The target is a bacterial four-helix bundle protein, of which the sequence shown may be a single domain.

Target sequence: MHVNKLEDLIVWQEAKKLLIDVYSLTKKFPADEKYNLVKHIKECARNIPGNIAEGFGRFHYQDSARFYRIARGSLNELKSDIYCSLDLSYIDKADFENISKQVEYVGKLLNGTVRSLNKFNTNH

The site spans three segments of the target: the N-terminal region around D8 and L9, an aromatic stretch from F56 to Y68, and a helical face from K108 to N121.

Starting binder, a 66-residue minibinder: MKLEKYFAIARTPSGEIKEAEFLVETPDDKEADEDYIADRVDEVIERVYEKFPNVEVSHALPIIEN

Here is the predicted structure of the unmutated complex.
Amino acid sequence: MHVNKLEDLIVWQEAKKLLIDVYSLTKKFPADEKYNLVKHIKECARNIPGNIAEGFGRFHYQDSARFYRIARGSLNELKSDIYCSLDLSYIDKADFENISKQVEYVGKLLNGTVRSLNKFNTNH
Amino acid sequence: MKLEKYFAIARTPSGEIKEAEFLVETPDDKEADEDYIADRVDEVIERVYEKFPNVEVSHALPIIEN
């Protein structure tokens, strides 16, 4: 049972750090965004480590890759919301750069592993 | 050169789960990008095939070294 290895996954740890930072960041947002932009941002942030964990719990490549791709989708939605948050002046440039670097790193980890696994599972 | 630890999961045709950890040499001066990560994962998958013939690899991911 490899469930105990989830805590050791660098991609999951980075996704969790991103979640924590995003939740903290939304405390600056106007109250009228609580059920709009803040809600959507928090949902995307939770879906990233949640779908990584779901994929990691699968034993077939196609199942695991599907969930990793869902996590990438949520990562892209979060990226869009963070750009919008900067443009709306809800966050400053330092906050934007910090979150953007974390988004990029999690994305690179997911993209790299999915690309390689797909290559070997398609050609074998 | 530094060593990074990777965890891999593979499955035999009979459904038996195989798990392995590998230390992978990485260039100190490489930035962690998608190509760099994919190259390291390629190496891990190749080592899995060497260790366990006739398996399907479902995961190969870097892990925290303990």

The binder lays its first helix along that face, while its third strand and the following loop reach across the other two segments. All structures and outcomes here are computed predictions, not laboratory measurements. Each design is made from, and compared with, the best so far, called the incumbent.

With I63K, the binder is predicted to underperform the incumbent. Binder loop residue I63 rests against target D8 and L9. Lysine adds a salt bridge to D8 and a hydrogen bond to target N4 but gives up L9, and binder E21 loses its salt bridge to target K5. The new polar contacts apparently do not repay these losses, so isoleucine stays.

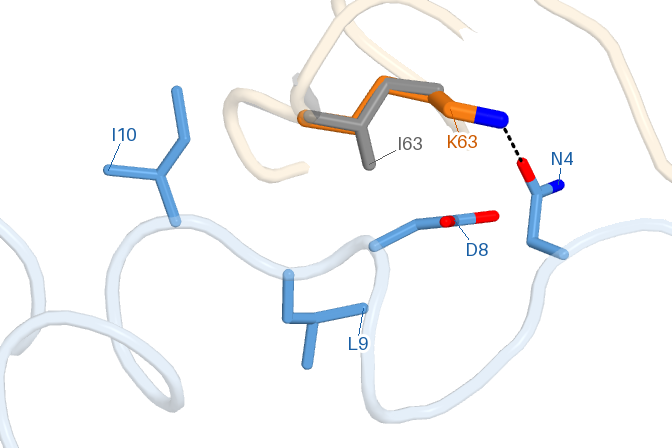
I63K beside target N4, D8, L9 and I10, with the old side chain gray, the new one orange and target residues blue. Each close-up shows one of several predicted models, with close polar atoms joined by dashes; some don't hold up in repeat predictions, and the text doesn't count them.

E34Y/I45T is expected to weaken the complex greatly and is dropped. In the incumbent's helix, E34 hydrogen-bonds to target N111 and pairs with R115, while I45 meets target L117 and F120. The variant cannot be placed reliably. Losing either the charge or the hydrophobic surface could be responsible.

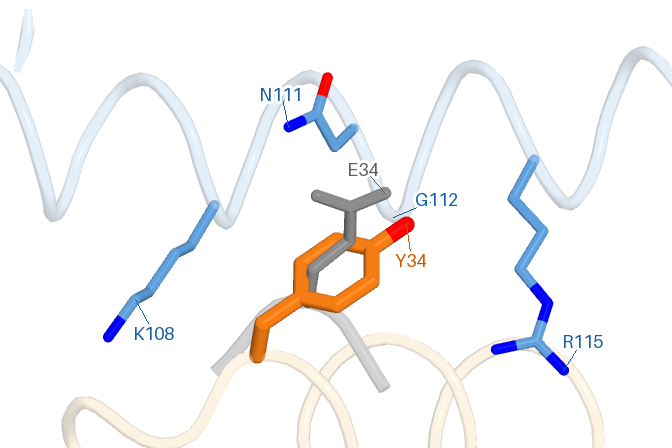
E34Y with target K108, N111, G112 and R115.

In this binder, D33T/E46F/L61F boosts predicted binding, and all three mutations carry forward. On the third strand, F61 keeps leucine's contacts with target L9 and T113 and adds V11, F56 and Y68. Helix position 46 touches target F120 before and after, and loop position 33 still only grazes target K108. Fuller packing of the largely hydrophobic pocket around F61 is a plausible explanation, although no mutation is tested alone.

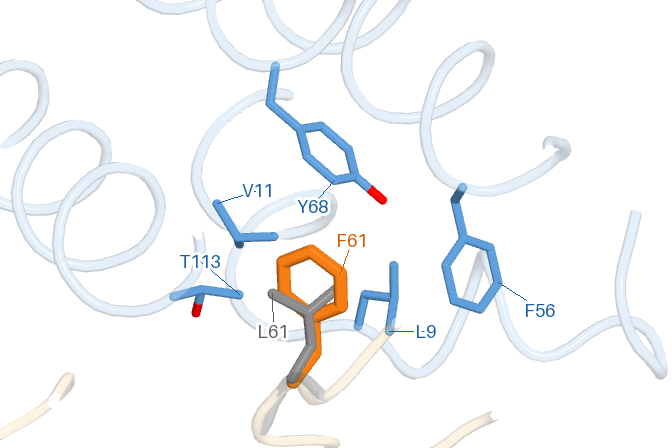
L61F among target L9, V11, F56, Y68 and T113.

For K2V/K30E/I37V, the direction of predicted binding is sharply downward, and the incumbent stands. Binder K2, on the first strand, and K30, in a loop, have no persistent target contact, whereas helix residue I37 lies against target K108, L109 and G112. Shortening it may loosen that fit, but there is no dependable model of the variant complex to separate the effects.

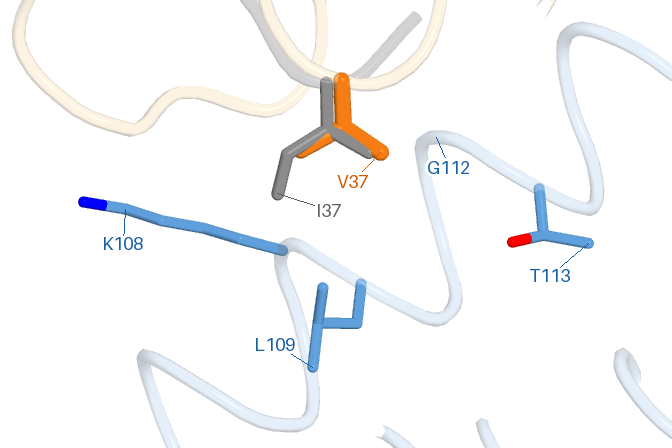
I37V with target K108, L109, G112 and T113.

With I64V, the binder is predicted to perform like the incumbent, which is retained. Both residues at this loop position touch target D8 and form a backbone-to-backbone hydrogen bond with it, so isoleucine's extra carbon appears dispensable.

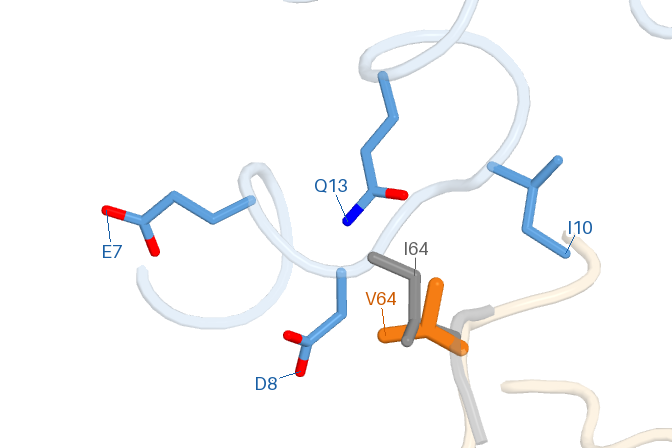
I64V near target E7, D8, I10 and Q13.

I64F is expected to weaken the complex and is not kept. The backbone bond to target D8 survives, but the ring lies against target I10 and Q13 instead of D8, and binder F61 loses contact with target F56. Together with valine, this suggests that the position suits a compact, branched side chain.

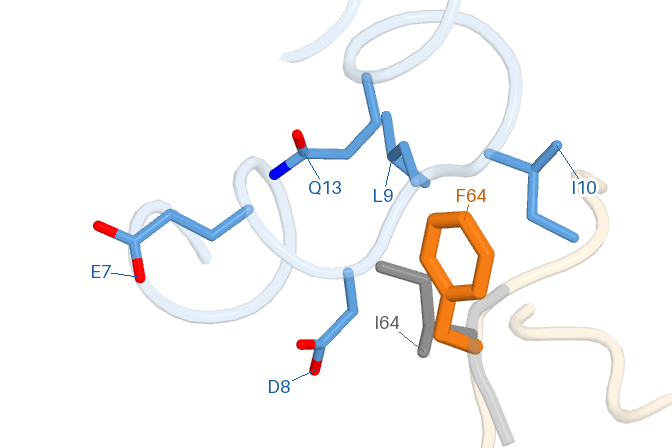
I64F near target E7, D8, L9, I10 and Q13.

In this binder, Y49H greatly reduces modelled binding, so tyrosine stays. Helix residue Y49 leans on target F120, whereas histidine makes no lasting contact. Binder F46 also leaves F120, and binder I9 leaves target F56. The shorter, more polar ring probably fails to hold this part of the helix against the target.

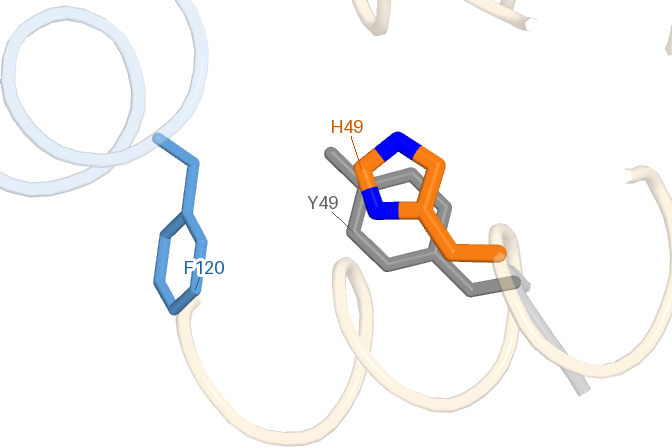
Y49H with target F120.

For A38K, predicted binding moves steeply downward, and the mutation is discarded. Binder A38 sits against target G112, where the absence of a side chain lets the two helices approach closely. The variant has no reliable placement, but lysine likely needs more room than this spot offers and may be repelled by nearby target R115.

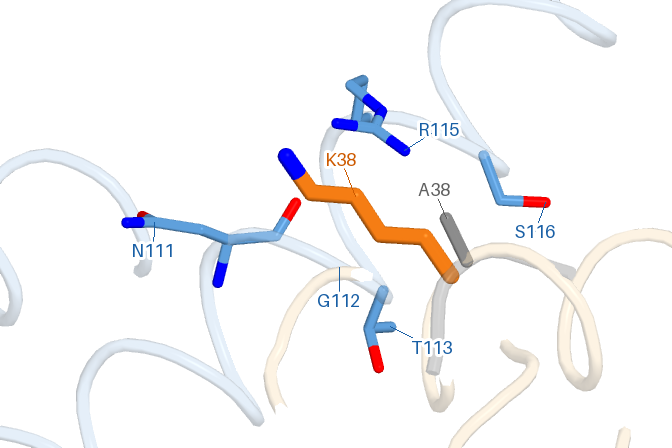
A38K laid onto the earlier design's pose, with target N111, G112, T113, R115 and S116.

With D42Q/I45G/V57H, the binder is predicted to fall far short of the incumbent, which remains. Helix residue D42 hydrogen-bonds to target S116 and forms a salt bridge with K119, binder I45 covers target L117 and F120, and strand residue V57 makes a backbone hydrogen bond to target N121. The variant's position is uncertain. Glutamine removes a charge, and glycine removes packing while tending to destabilize helices, so several causes are possible.

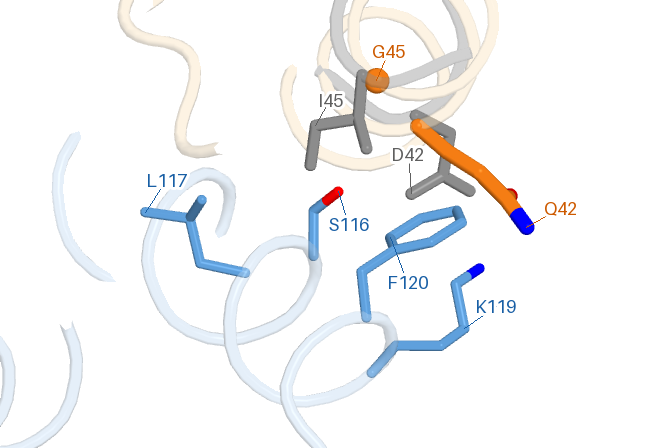
D42Q and I45G laid onto the earlier design's pose, with target S116, L117, K119 and F120.

R11I/K30E is expected to weaken the complex severely and is set aside. On the binder's first strand, R11 touches and hydrogen-bonds to target H60, while binder K30 has no stable partner on the target. No trustworthy arrangement emerges for the variant. An isoleucine side chain cannot form that hydrogen bond, which may contribute.

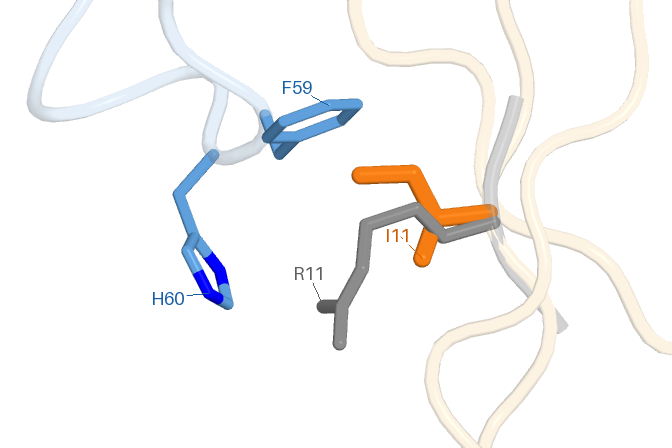
R11I laid onto the earlier design's pose, with target F59 and H60.

In this binder, H59S raises predicted binding and gives the new incumbent. On the third strand, H59 hydrogen-bonds to target Y68 and to the backbone of target F56 and R58, and also rests on F56. Serine keeps only the Y68 bond. Elsewhere, binder I9 gains target F59, binder I45 gains target S116, and binder E56 bonds to the backbone of target Y61, although some other packing is lost. A smaller residue may let its neighbours settle better, but the contacts alone do not explain the gain.

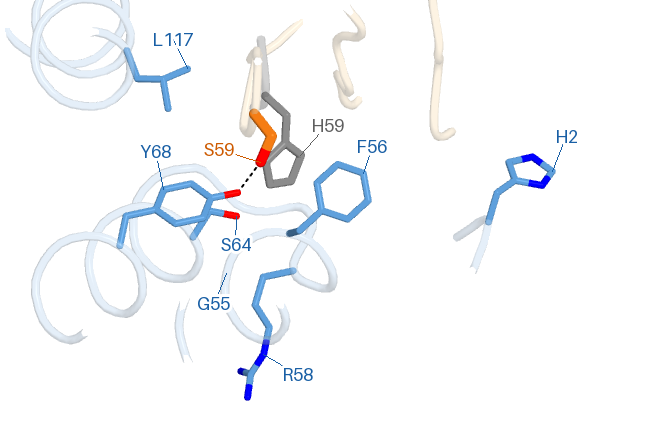
H59S with target H2, G55, F56, R58, S64, Y68 and L117.

For I45V, predicted binding shows no clear change, and the incumbent is kept. Valine at this helix position holds target F120 but releases S116 and L117. Binder V41 picks up L117, which may compensate for the shorter side chain.

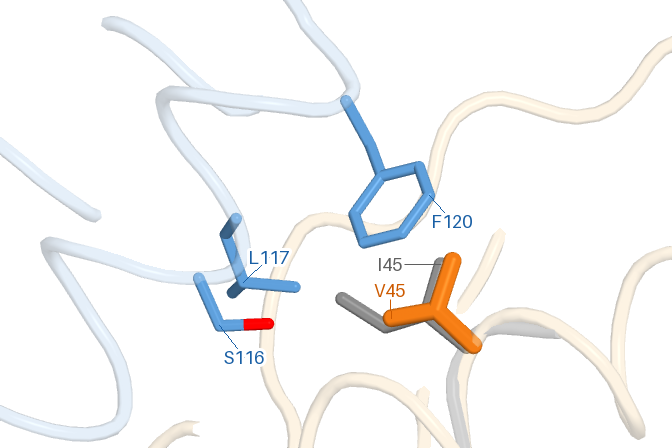
I45V with target S116, L117 and F120.

With K30E/A32M, the binder is predicted to outperform the incumbent and replaces it. Loop residue A32 only brushes target K108, whereas methionine reaches target Y105 and L109 and makes a backbone hydrogen bond to K108. Binder I37 loses its contact with K108, and position 30 still has no persistent partner. The added hydrophobic contact is the likelier source of the gain, though a charge effect cannot be excluded. Since K30E is tolerated here, its companions in earlier designs become the stronger suspects for those losses.

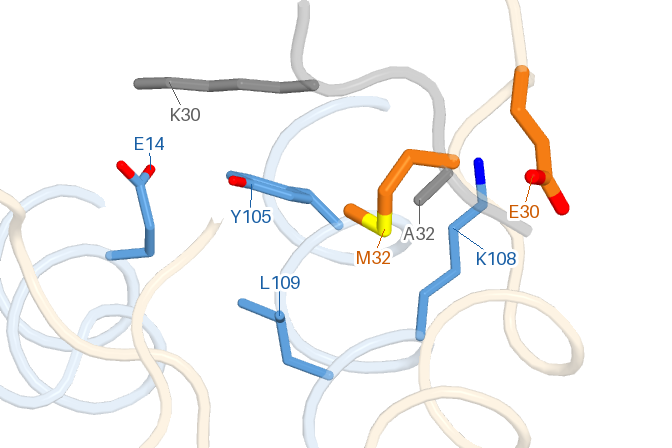
A32M and K30E with target E14, Y105, K108 and L109.

R11I/D42S/I64P is expected to weaken the complex greatly and is not adopted. The modelled binder sits differently, with I11 against target I10, whereas R11 engaged target F59 and H60. Binder S42 loses aspartate's bonds to target S116 and K119, and P64, which has no backbone NH to donate, no longer holds target D8. Removing polar anchors from all three segments plausibly explains the shift, but their individual shares are unknown.

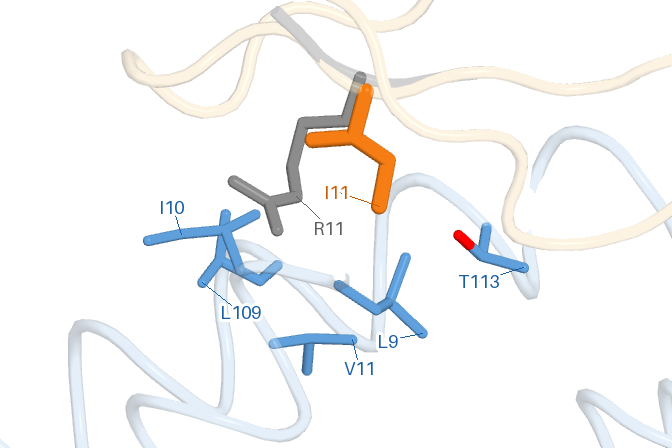
R11I, the old binder laid onto the new pose, with target L9, I10, V11, L109 and T113.

In this binder, F61Y sharply reduces computed binding, so phenylalanine stays. Both rings at this strand position contact target L9, V11, Y68 and T113, and the contacts therefore do not account for the drop. One possibility is that the pocket cannot accommodate or satisfy the added hydroxyl.

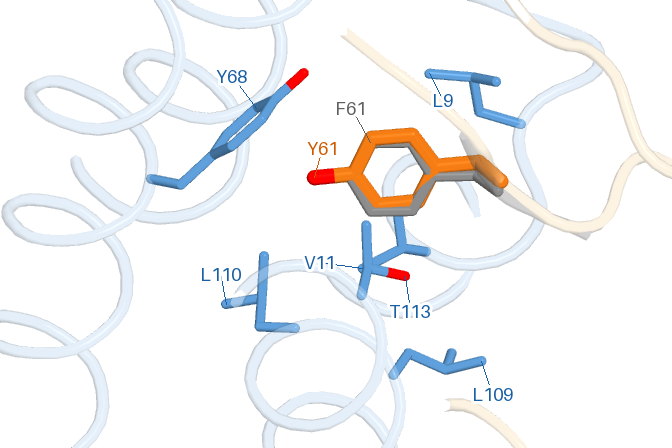
F61Y among target L9, V11, Y68, L109, L110 and T113.

For E19R/Y49K, predicted binding stays about level, and the incumbent holds. On the second strand, E19 hydrogen-bonds to target H2, whereas arginine only skims target F59. Binder K49 keeps tyrosine's contact with target F120, presumably through its long aliphatic stem, although binder F46 loses its own. Set beside Y49H, this suggests that reaching F120 matters more at position 49 than aromaticity.

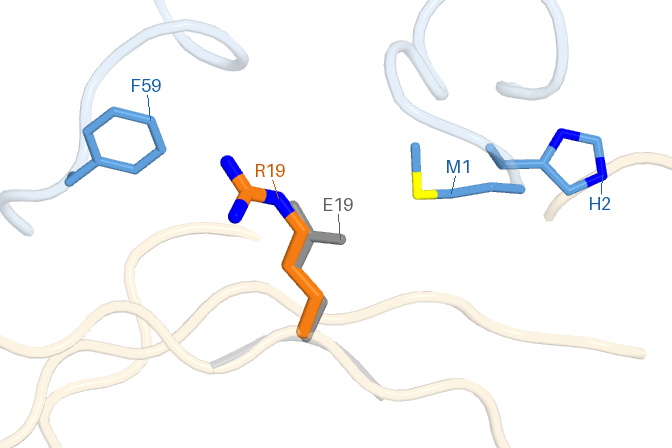
E19R with target M1, H2 and F59.

The best design overall carries K30E/A32M/D33T/E46F/H59S/L61F and is predicted to bind far better than the start, with a confidently modelled interface.

Final binder: MKLEKYFAIARTPSGEIKEAEFLVETPDDEEMTEDYIADRVDEVIFRVYEKFPNVEVSSAFPIIEN

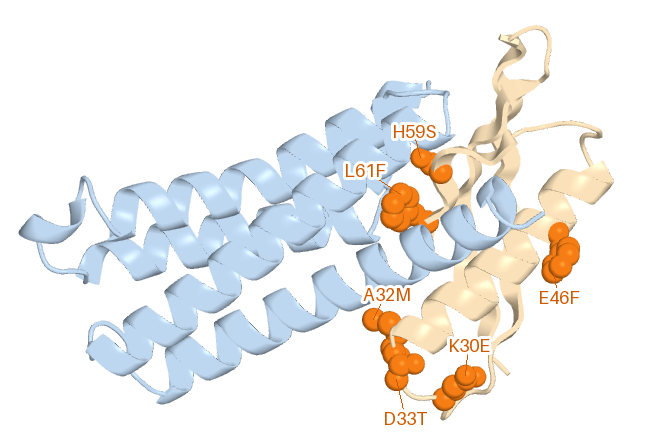
The whole final complex, with the target pale blue, the binder pale orange and side chains that differ from the start as orange spheres.

Against this target, the predictions favor a third strand with phenylalanine at binder position 61, in the pocket of target L9, V11, Y68 and T113, and a small serine at binder position 59, bonded to Y68. In the following loop they favor isoleucine at 63 and isoleucine or valine at 64, whose backbone pairs with target D8. Along the target's helical face, they favor methionine at binder position 32 against Y105 and L109, alanine at 38 opposite G112, isoleucine or valine at 45, and a side chain at 49 long enough to reach F120. Binder R11, E34, I37 and D42 appear worth keeping, although the evidence for them, as for M32, comes from combined mutations. The changes to avoid are tyrosine at 61, a long positive residue at 38, histidine at 49, lysine at 63 and a bulky ring at 64.